Student: The target is a YoeB family toxin from a type II toxin-antitoxin system of Enterobacterales: MYYNFDDSEQRTRYRQNKHIEVPQAAMRKYYEWRRLVRDYGHDPKTAAKSVSDANCEKLHGVTDTYSFRITQEHRVIFVKRGNNITVLSVGGHYVRQ

The starting nanobody, numbered sequentially along its chain, is: QVQLVESGGGLVQPGGSLRLSCAASGFTVEDAVMNWYRQVPGQGLEWVTSIYYLGSTEYADSVKGRFTVSRDNPKSTVSLQMNSLKPEDTGVYYCMALQLGPEILHHWGQGTQVTVSS

Backbone model:
Amino acid sequence: MYYNFDDSEQRTRYRQNKHIEVPQAAMRKYYEWRRLVRDYGHDPKTAAKSVSDANCEKLHGVTDTYSFRITQEHRVIFVKRGNNITVLSVGGHYVRQ
Amino acid sequence: QVQLVESGGGLVQPGGSLRLSCAASGFTVEDAVMNWYRQVPGQGLEWVTSIYYLGSTEYADSVKGRFTVSRDNPKSTVSLQMNSLKPEDTGVYYCMALQLGPEILHHWGQGTQVTVSS
């Protein structure tokens, strides 16, 4: 199973220097996760467990939106609607409200 | 203080059009993912559309080709143009902002009623 994977908005924020600084080792975990999901069609939850021993958690009060840790301080935030995956952020953390 | 205020709802005949507006304050609209949801009577909350911070859009299958989301960053507003309205579109429409940054937060408006009926 393959996804329509889109991280273009996150990449553009990086080019505009509007991104969150994330250690290089953590960025490698993001790229590994992306390769598994985008290129090999792996389930995002399974891929997160494989790459960083992290569970995908659904964001409280928000539909279709999930996060997983790449470090203690930083997470990947993405939207999954059917086969469409949109990466919103690499870095930062969700604040439960 | 963050606020989202929806307006533009009302009663319209099938086949008609409405334009909803969401006025945002207390944050930068262009740095958020802005969303429209609707609560249809007897059903759960349904995602309708999103506009991402670079302006790309995504639509639920039930509204594709009929609804258009847009954003006016200088005015801090997001709009939903609804054409070819059907009775199934009846519901309370909510604006929701997912504010991105080192801390990621969400904000909901109070909703505006749309009724499509003869």

Nothing here is measured: structures and outcomes alike are computed predictions.

Does H106Y strengthen the binder's hold on the target?

Tutor: No, predicted binding gets weaker. In CDR3, H106 hydrogen-bonds to target Y94 and, through its backbone, to Q97. Tyrosine trades these for a bond to the target's H60 backbone, and binder P102 and I104 lose backbone bonds to target H93. The larger ring may unsettle the loop.

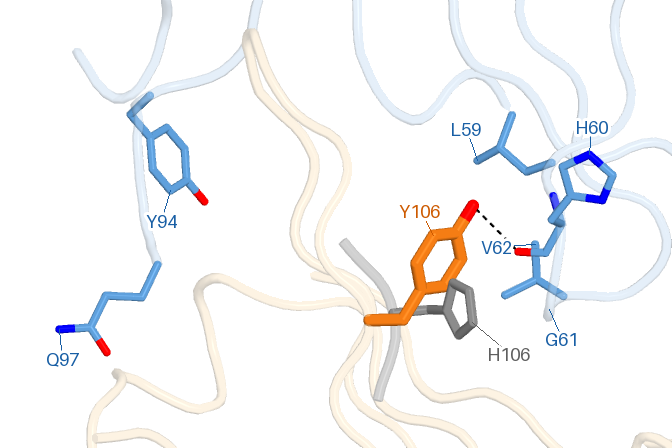
H106Y, with the old side chain gray, the new one orange, and target H60, V62, Y94 and Q97 blue. Each close-up shows one of several predicted models, with close polar atoms joined by dashes; the text goes by what most predictions agree on, which may be fewer bonds.

Student: I'm deciding whether to order L100V. Does it bind better or worse than the parent sequence?

Tutor: Worse; modelled binding drops. L100 in CDR3 only grazes target L88. Valine rests against target I77 instead, while binder I104 loses its backbone bonds with target H93 and V95. Branching close to the main chain may distort that pairing.

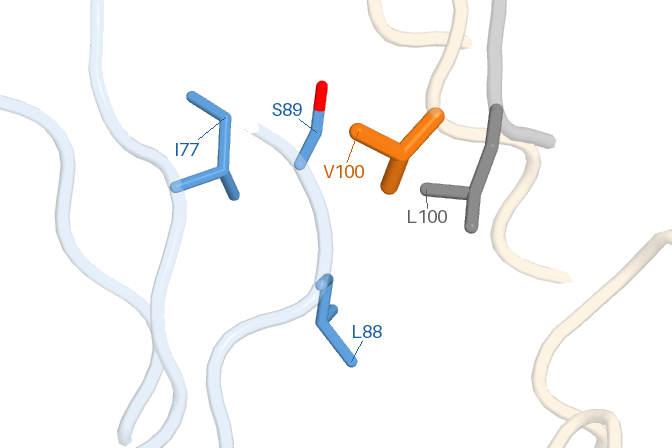
L100V beside target I77, L88 and S89.

Student: What's the verdict on Y52Q+L54F?

Tutor: Very unfavorable: much weaker predicted binding. In CDR2, Y52 lies against target E9, T86 and L88 and hydrogen-bonds to R81, while L54 touches target E9 and T12. The mutant cannot be placed reliably, so no new contacts show which mutation is responsible.

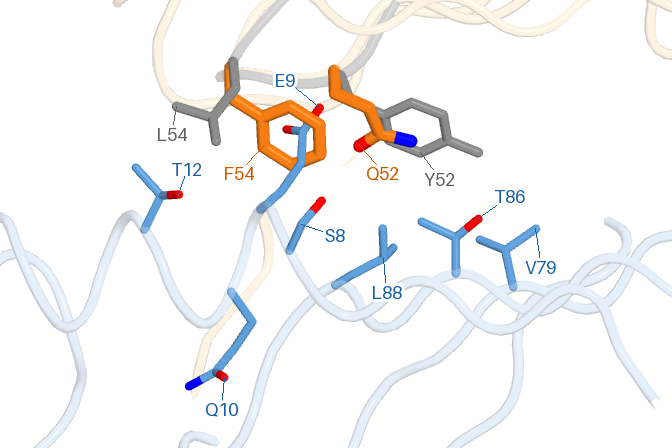
Y52Q+L54F laid onto the earlier pose, near target E9, T12, T86 and L88.

Student: Would E58Q+H106N bind less well than the parent sequence?

Tutor: Yes, less well, by prediction. Binder E58 forms a salt bridge with target R81, which glutamine replaces with hydrogen bonds to R81 and T86. Asparagine at 106 still bonds to target Y94 but leaves G61, V62 and Q97. Either the lost charge or the lost ring could matter.

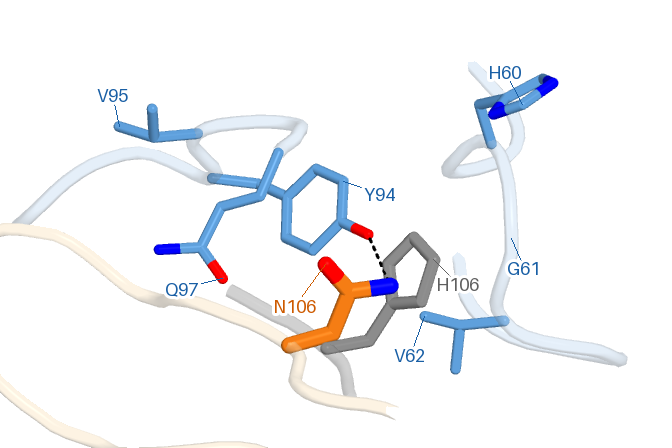
H106N among target G61, V62, Y94 and Q97.

Student: Does Y52M tighten the binder's grip?

Tutor: No, computed binding stays roughly where it is. Methionine keeps contact with target E9 and L88 but gives up T86 and the bond to R81, while binder E58 gains a bond to target T86. The tyrosine hydroxyl therefore seems dispensable. The parent sequence stays unchanged.

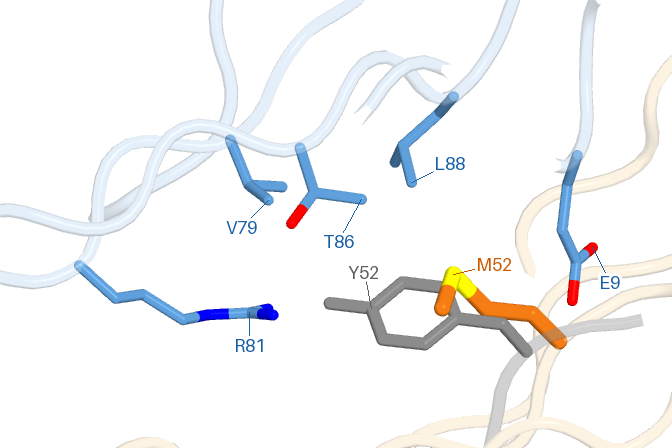
Y52M with target E9, R81, T86 and L88.

Student: Is Y53K+L54R a better or worse binder than the parent sequence?

Tutor: Far worse in the prediction, with no dependable pose. Binder Y53 and L54 both bond to target E9 through their backbones, and they lean on the target helix at R13 and T12 respectively. Added positive charge near R13 may be repelled, but neither mutation is isolated.

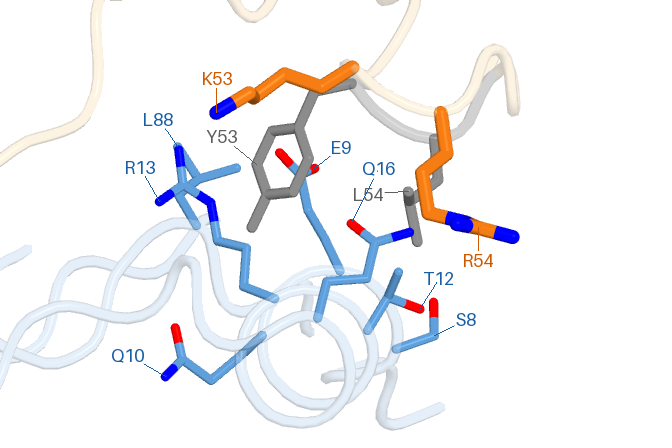
Y53K+L54R near target E9, T12 and R13.

Student: How does Y52E come out?

Tutor: Strongly unfavorable: predicted binding is far weaker, and no convincing complex emerges. Since methionine is tolerated here, the likely trouble is putting a carboxylate where tyrosine meets the target's acidic E9 and nonpolar L88.

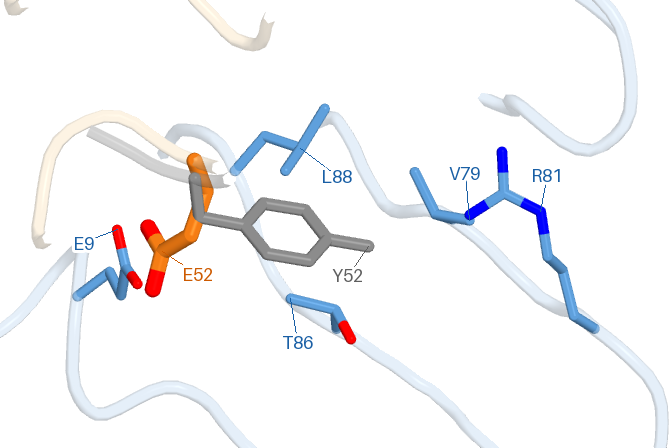
Y52E laid onto the earlier pose, near target E9, R81 and L88.

Student: Would Y53F+H106Y weaken binding relative to the parent sequence?

Tutor: Yes, it is expected to. Phenylalanine preserves the contacts with target E9 and R13 and adds L88. Tyrosine at 106 again loses the bond to target Y94, and binder P102 and I104 lose bonds to target H93. The resemblance to H106Y alone suggests that mutation is the cause.

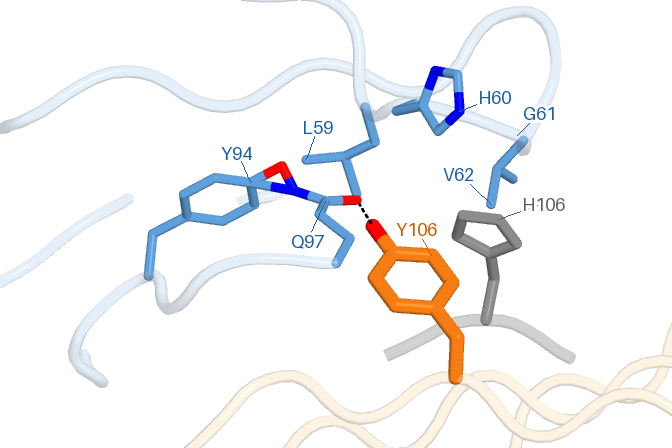
H106Y beside target V62, Y94 and Q97.

Student: Does N35P strengthen binding?

Tutor: No, modelled binding is about level, and the mutation is not kept. Neither residue at this CDR1 position touches the target consistently. Binder L100 gains contact with target R13, without evident benefit.

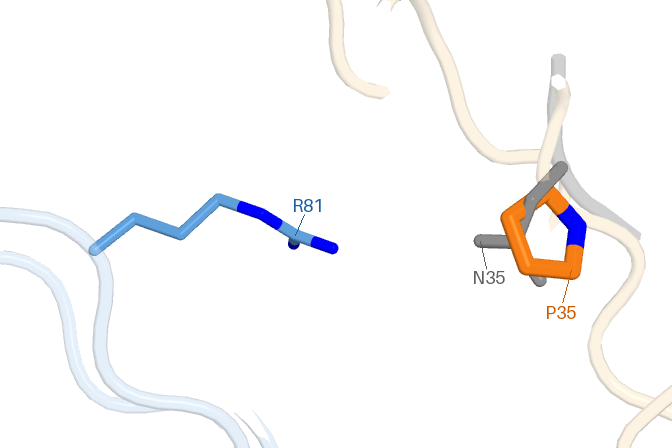
N35P with target R81.

Student: If I order Y52A+I104L, should I expect better or worse binding?

Tutor: Much worse; predicted binding falls sharply, and the pose is uncertain. Binder I104 nestles against target I77, H93 and Y94 and pairs its backbone with H93 and V95. Leucine might fit there poorly, or alanine at 52 might be too small to fill the space tyrosine leaves. The effects can't be separated.

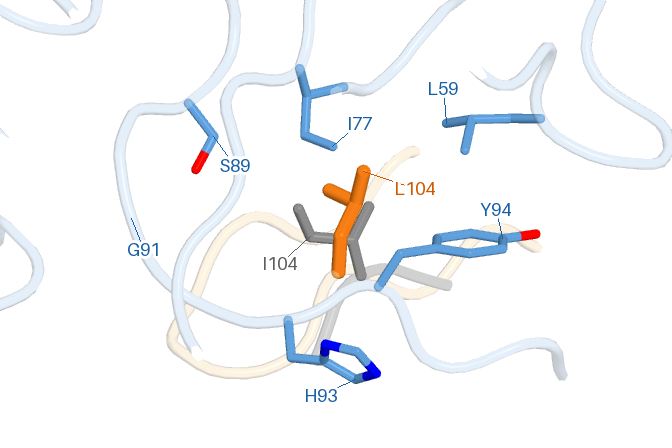
I104L among target I77, H93 and Y94.

Student: What's the binding verdict on Y53W+L54K?

Tutor: Indifferent: no real predicted change, so the parent sequence stands. Tryptophan spreads beyond target E9 and R13 to T12, Q16 and K18. Lysine keeps leucine's contacts and adds a bond to target S8, but binder S56 loses its bond to target E9. A wider footprint need not help.

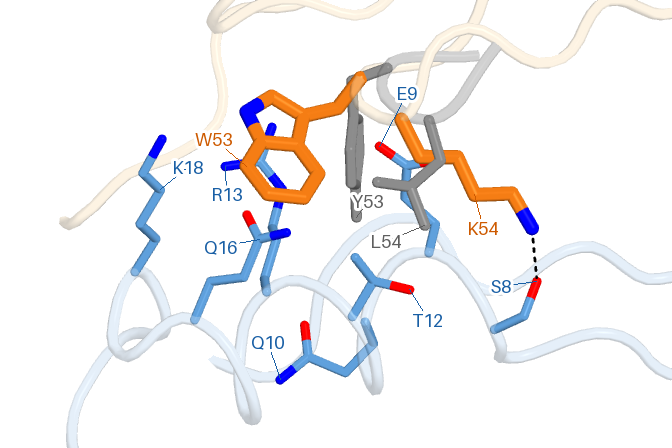
Y53W+L54K with target S8, E9, T12, R13, Q16 and K18.

Student: Would Y52L+L105Y bind less well than the parent sequence?

Tutor: No, it is predicted to bind better, and it becomes the parent sequence. Leucine at 52 keeps contact with target E9 and L88, dropping R81 and T86. Tyrosine at 105 in CDR3 lies along target V95 and Q97, as leucine does, perhaps covering them more fully. Binder Y37 switches from target T63 to D64, and binder S56 gains a backbone bond to target E9. Neither mutation can be credited alone.

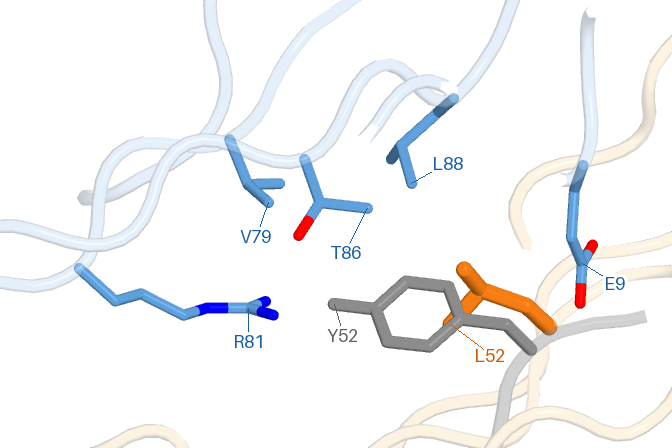
Y52L beside target E9, R81, T86 and L88.

Student: On that background, does H106Y strengthen the hold?

Tutor: No, computed binding gets far weaker. Binder H106 now touches and hydrogen-bonds to target Y94, and also bonds to the H60 backbone. Tyrosine holds on to target H60 but loses Y94, again suggesting that histidine fits this site better.

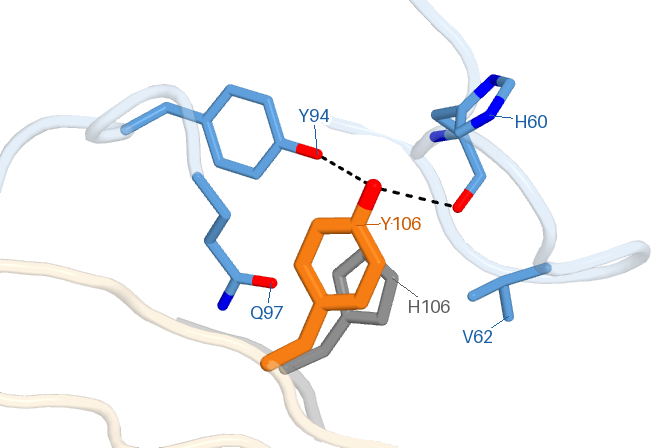
H106Y near target H60, V62, Y94 and Q97.

Student: Does the P102A mutant bind better or worse?

Tutor: Neither; the prediction is about the same, and proline stays. Both residues make a backbone-to-backbone bond with target H93, which apparently does not need the proline ring.

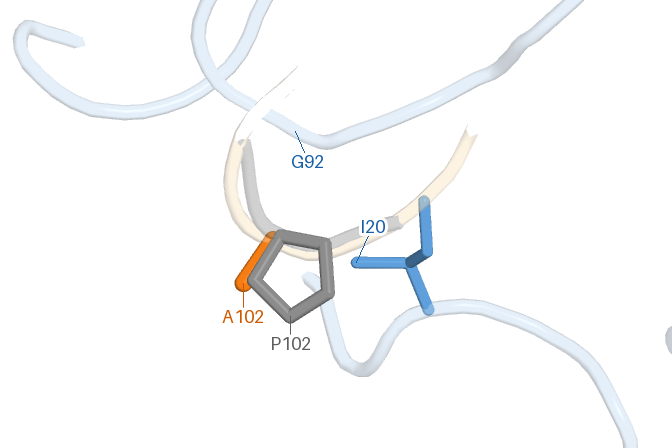
P102A beside target I20 and G92.

Student: And the verdict on L52K+G101Y?

Tutor: Unfavorable: far weaker modelled binding. Lysine gains a salt bridge with target D6 but leaves L88. Glycine at 101 in CDR3 skims target I20, G91 and G92, whereas tyrosine brushes only I20, and binder P102 loses its backbone bond with target H93. Charge at 52 or lost flexibility at 101 could be responsible.

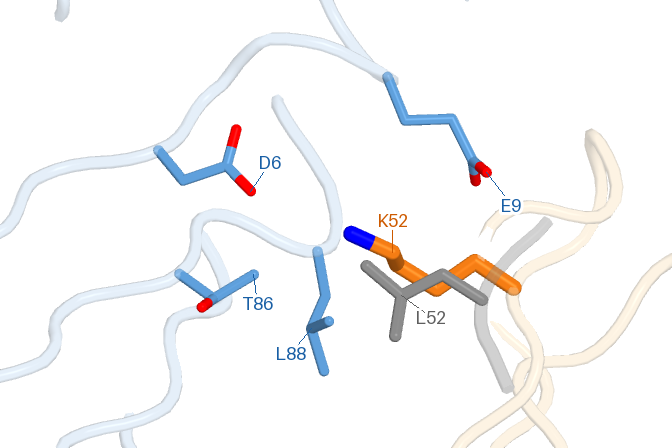
L52K with target D6, E9, T86 and L88.

Student: Would L54S+H106D bind less well than the parent sequence?

Tutor: Yes, far less well, by prediction. Serine exchanges contact with target T12 for a side-chain bond to E9. Aspartate abandons target H60 and Y94 for V62 and T63. The binder shifts, its L52 leaving target L88 and its S56 leaving target E9. This mutant alone can't show which mutation is responsible.

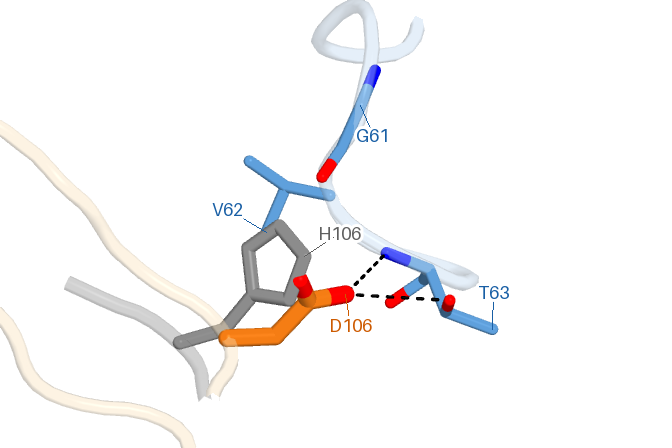
H106D near target G61, V62 and T63, with the old binder laid onto the new pose.

Student: Does L98V strengthen binding?

Tutor: No, predicted binding gets weaker. L98 in CDR3 rests against target L88, while the shorter valine makes no lasting contact with the target. Binder L52 also loses touch with L88, so the cost may come from leaving that nonpolar residue less covered.

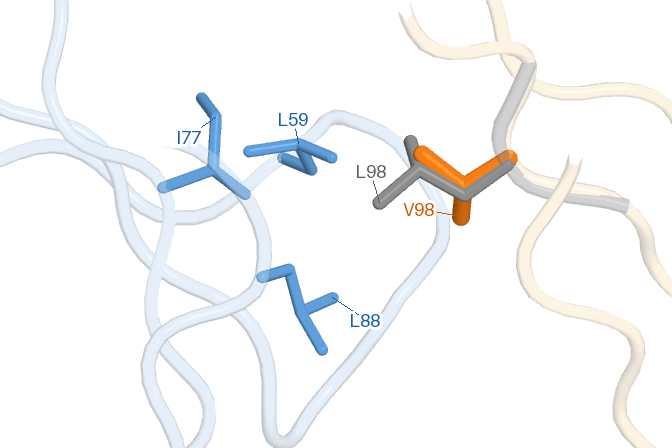
L98V beside target L59, I77 and L88.

Student: I'm considering L54S alone. Does it bind better or worse than the parent sequence?

Tutor: Better; predicted binding improves, and the mutation is kept. Serine leaves target T12, retains the backbone bond to E9 and adds one from its hydroxyl, a good partner for an acidic residue. Its small size may let its neighbors settle: binder Y53 gains target T12 and a bond to Q16, and binder D31 forms a salt bridge with target K18. That apparently outweighs binder L52 losing target L88 and binder S56 losing target E9. It also points to H106D as the harmful half of L54S+H106D.

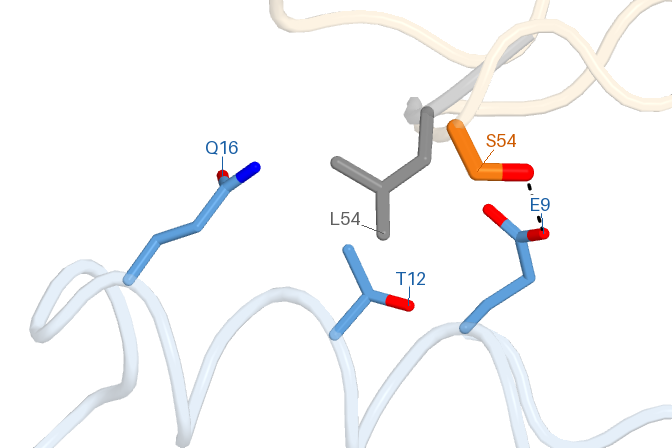
L54S with target E9, T12 and Q16.

Student: Which design comes out best overall?

Tutor: The one carrying Y52L+L54S+L105Y. It is predicted to bind far better than the starting nanobody, and its interface is modelled with confidence. Its sequence is: QVQLVESGGGLVQPGGSLRLSCAASGFTVEDAVMNWYRQVPGQGLEWVTSILYSGSTEYADSVKGRFTVSRDNPKSTVSLQMNSLKPEDTGVYYCMALQLGPEIYHHWGQGTQVTVSS

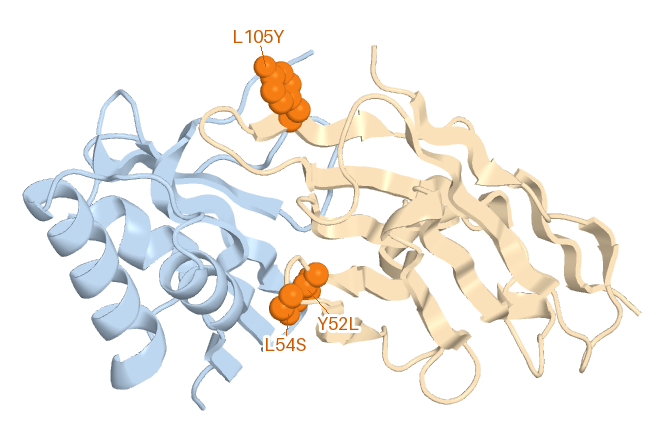
The whole final complex, with the target pale blue, the binder pale orange, and the side chains changed by Y52L+L54S+L105Y as orange spheres.

Student: So what does this target want from a binder?

Tutor: The predictions favor a CDR3 that pairs its backbone with target H93 and V95 through binder positions 102 and 104. Proline or alanine serves at 102, while isoleucine at 104 also tucks against target I77 and Y94. They favor leucine over valine at 98 and 100, and histidine at 106, bonded to target Y94; every mutant replacing that histidine fares worse. Tyrosine fits at 105, though its own contribution is unresolved.

In CDR2, the predictions favor a sizeable, largely nonpolar side chain at 52, an aromatic ring at 53 against the target helix, and a small hydrogen-bond donor at 54 for target E9. Around these, the binder's acidic D31 and E58 meet target K18 and R81, and its framework residues Y37 and W47 lie against target D64 and R81.

The predictions argue against glutamate at 52. Less certainly, because the mutations come in pairs, they also disfavor lysine, glutamine or alanine there, positive charges at both 53 and 54, and a bulky ring at 101.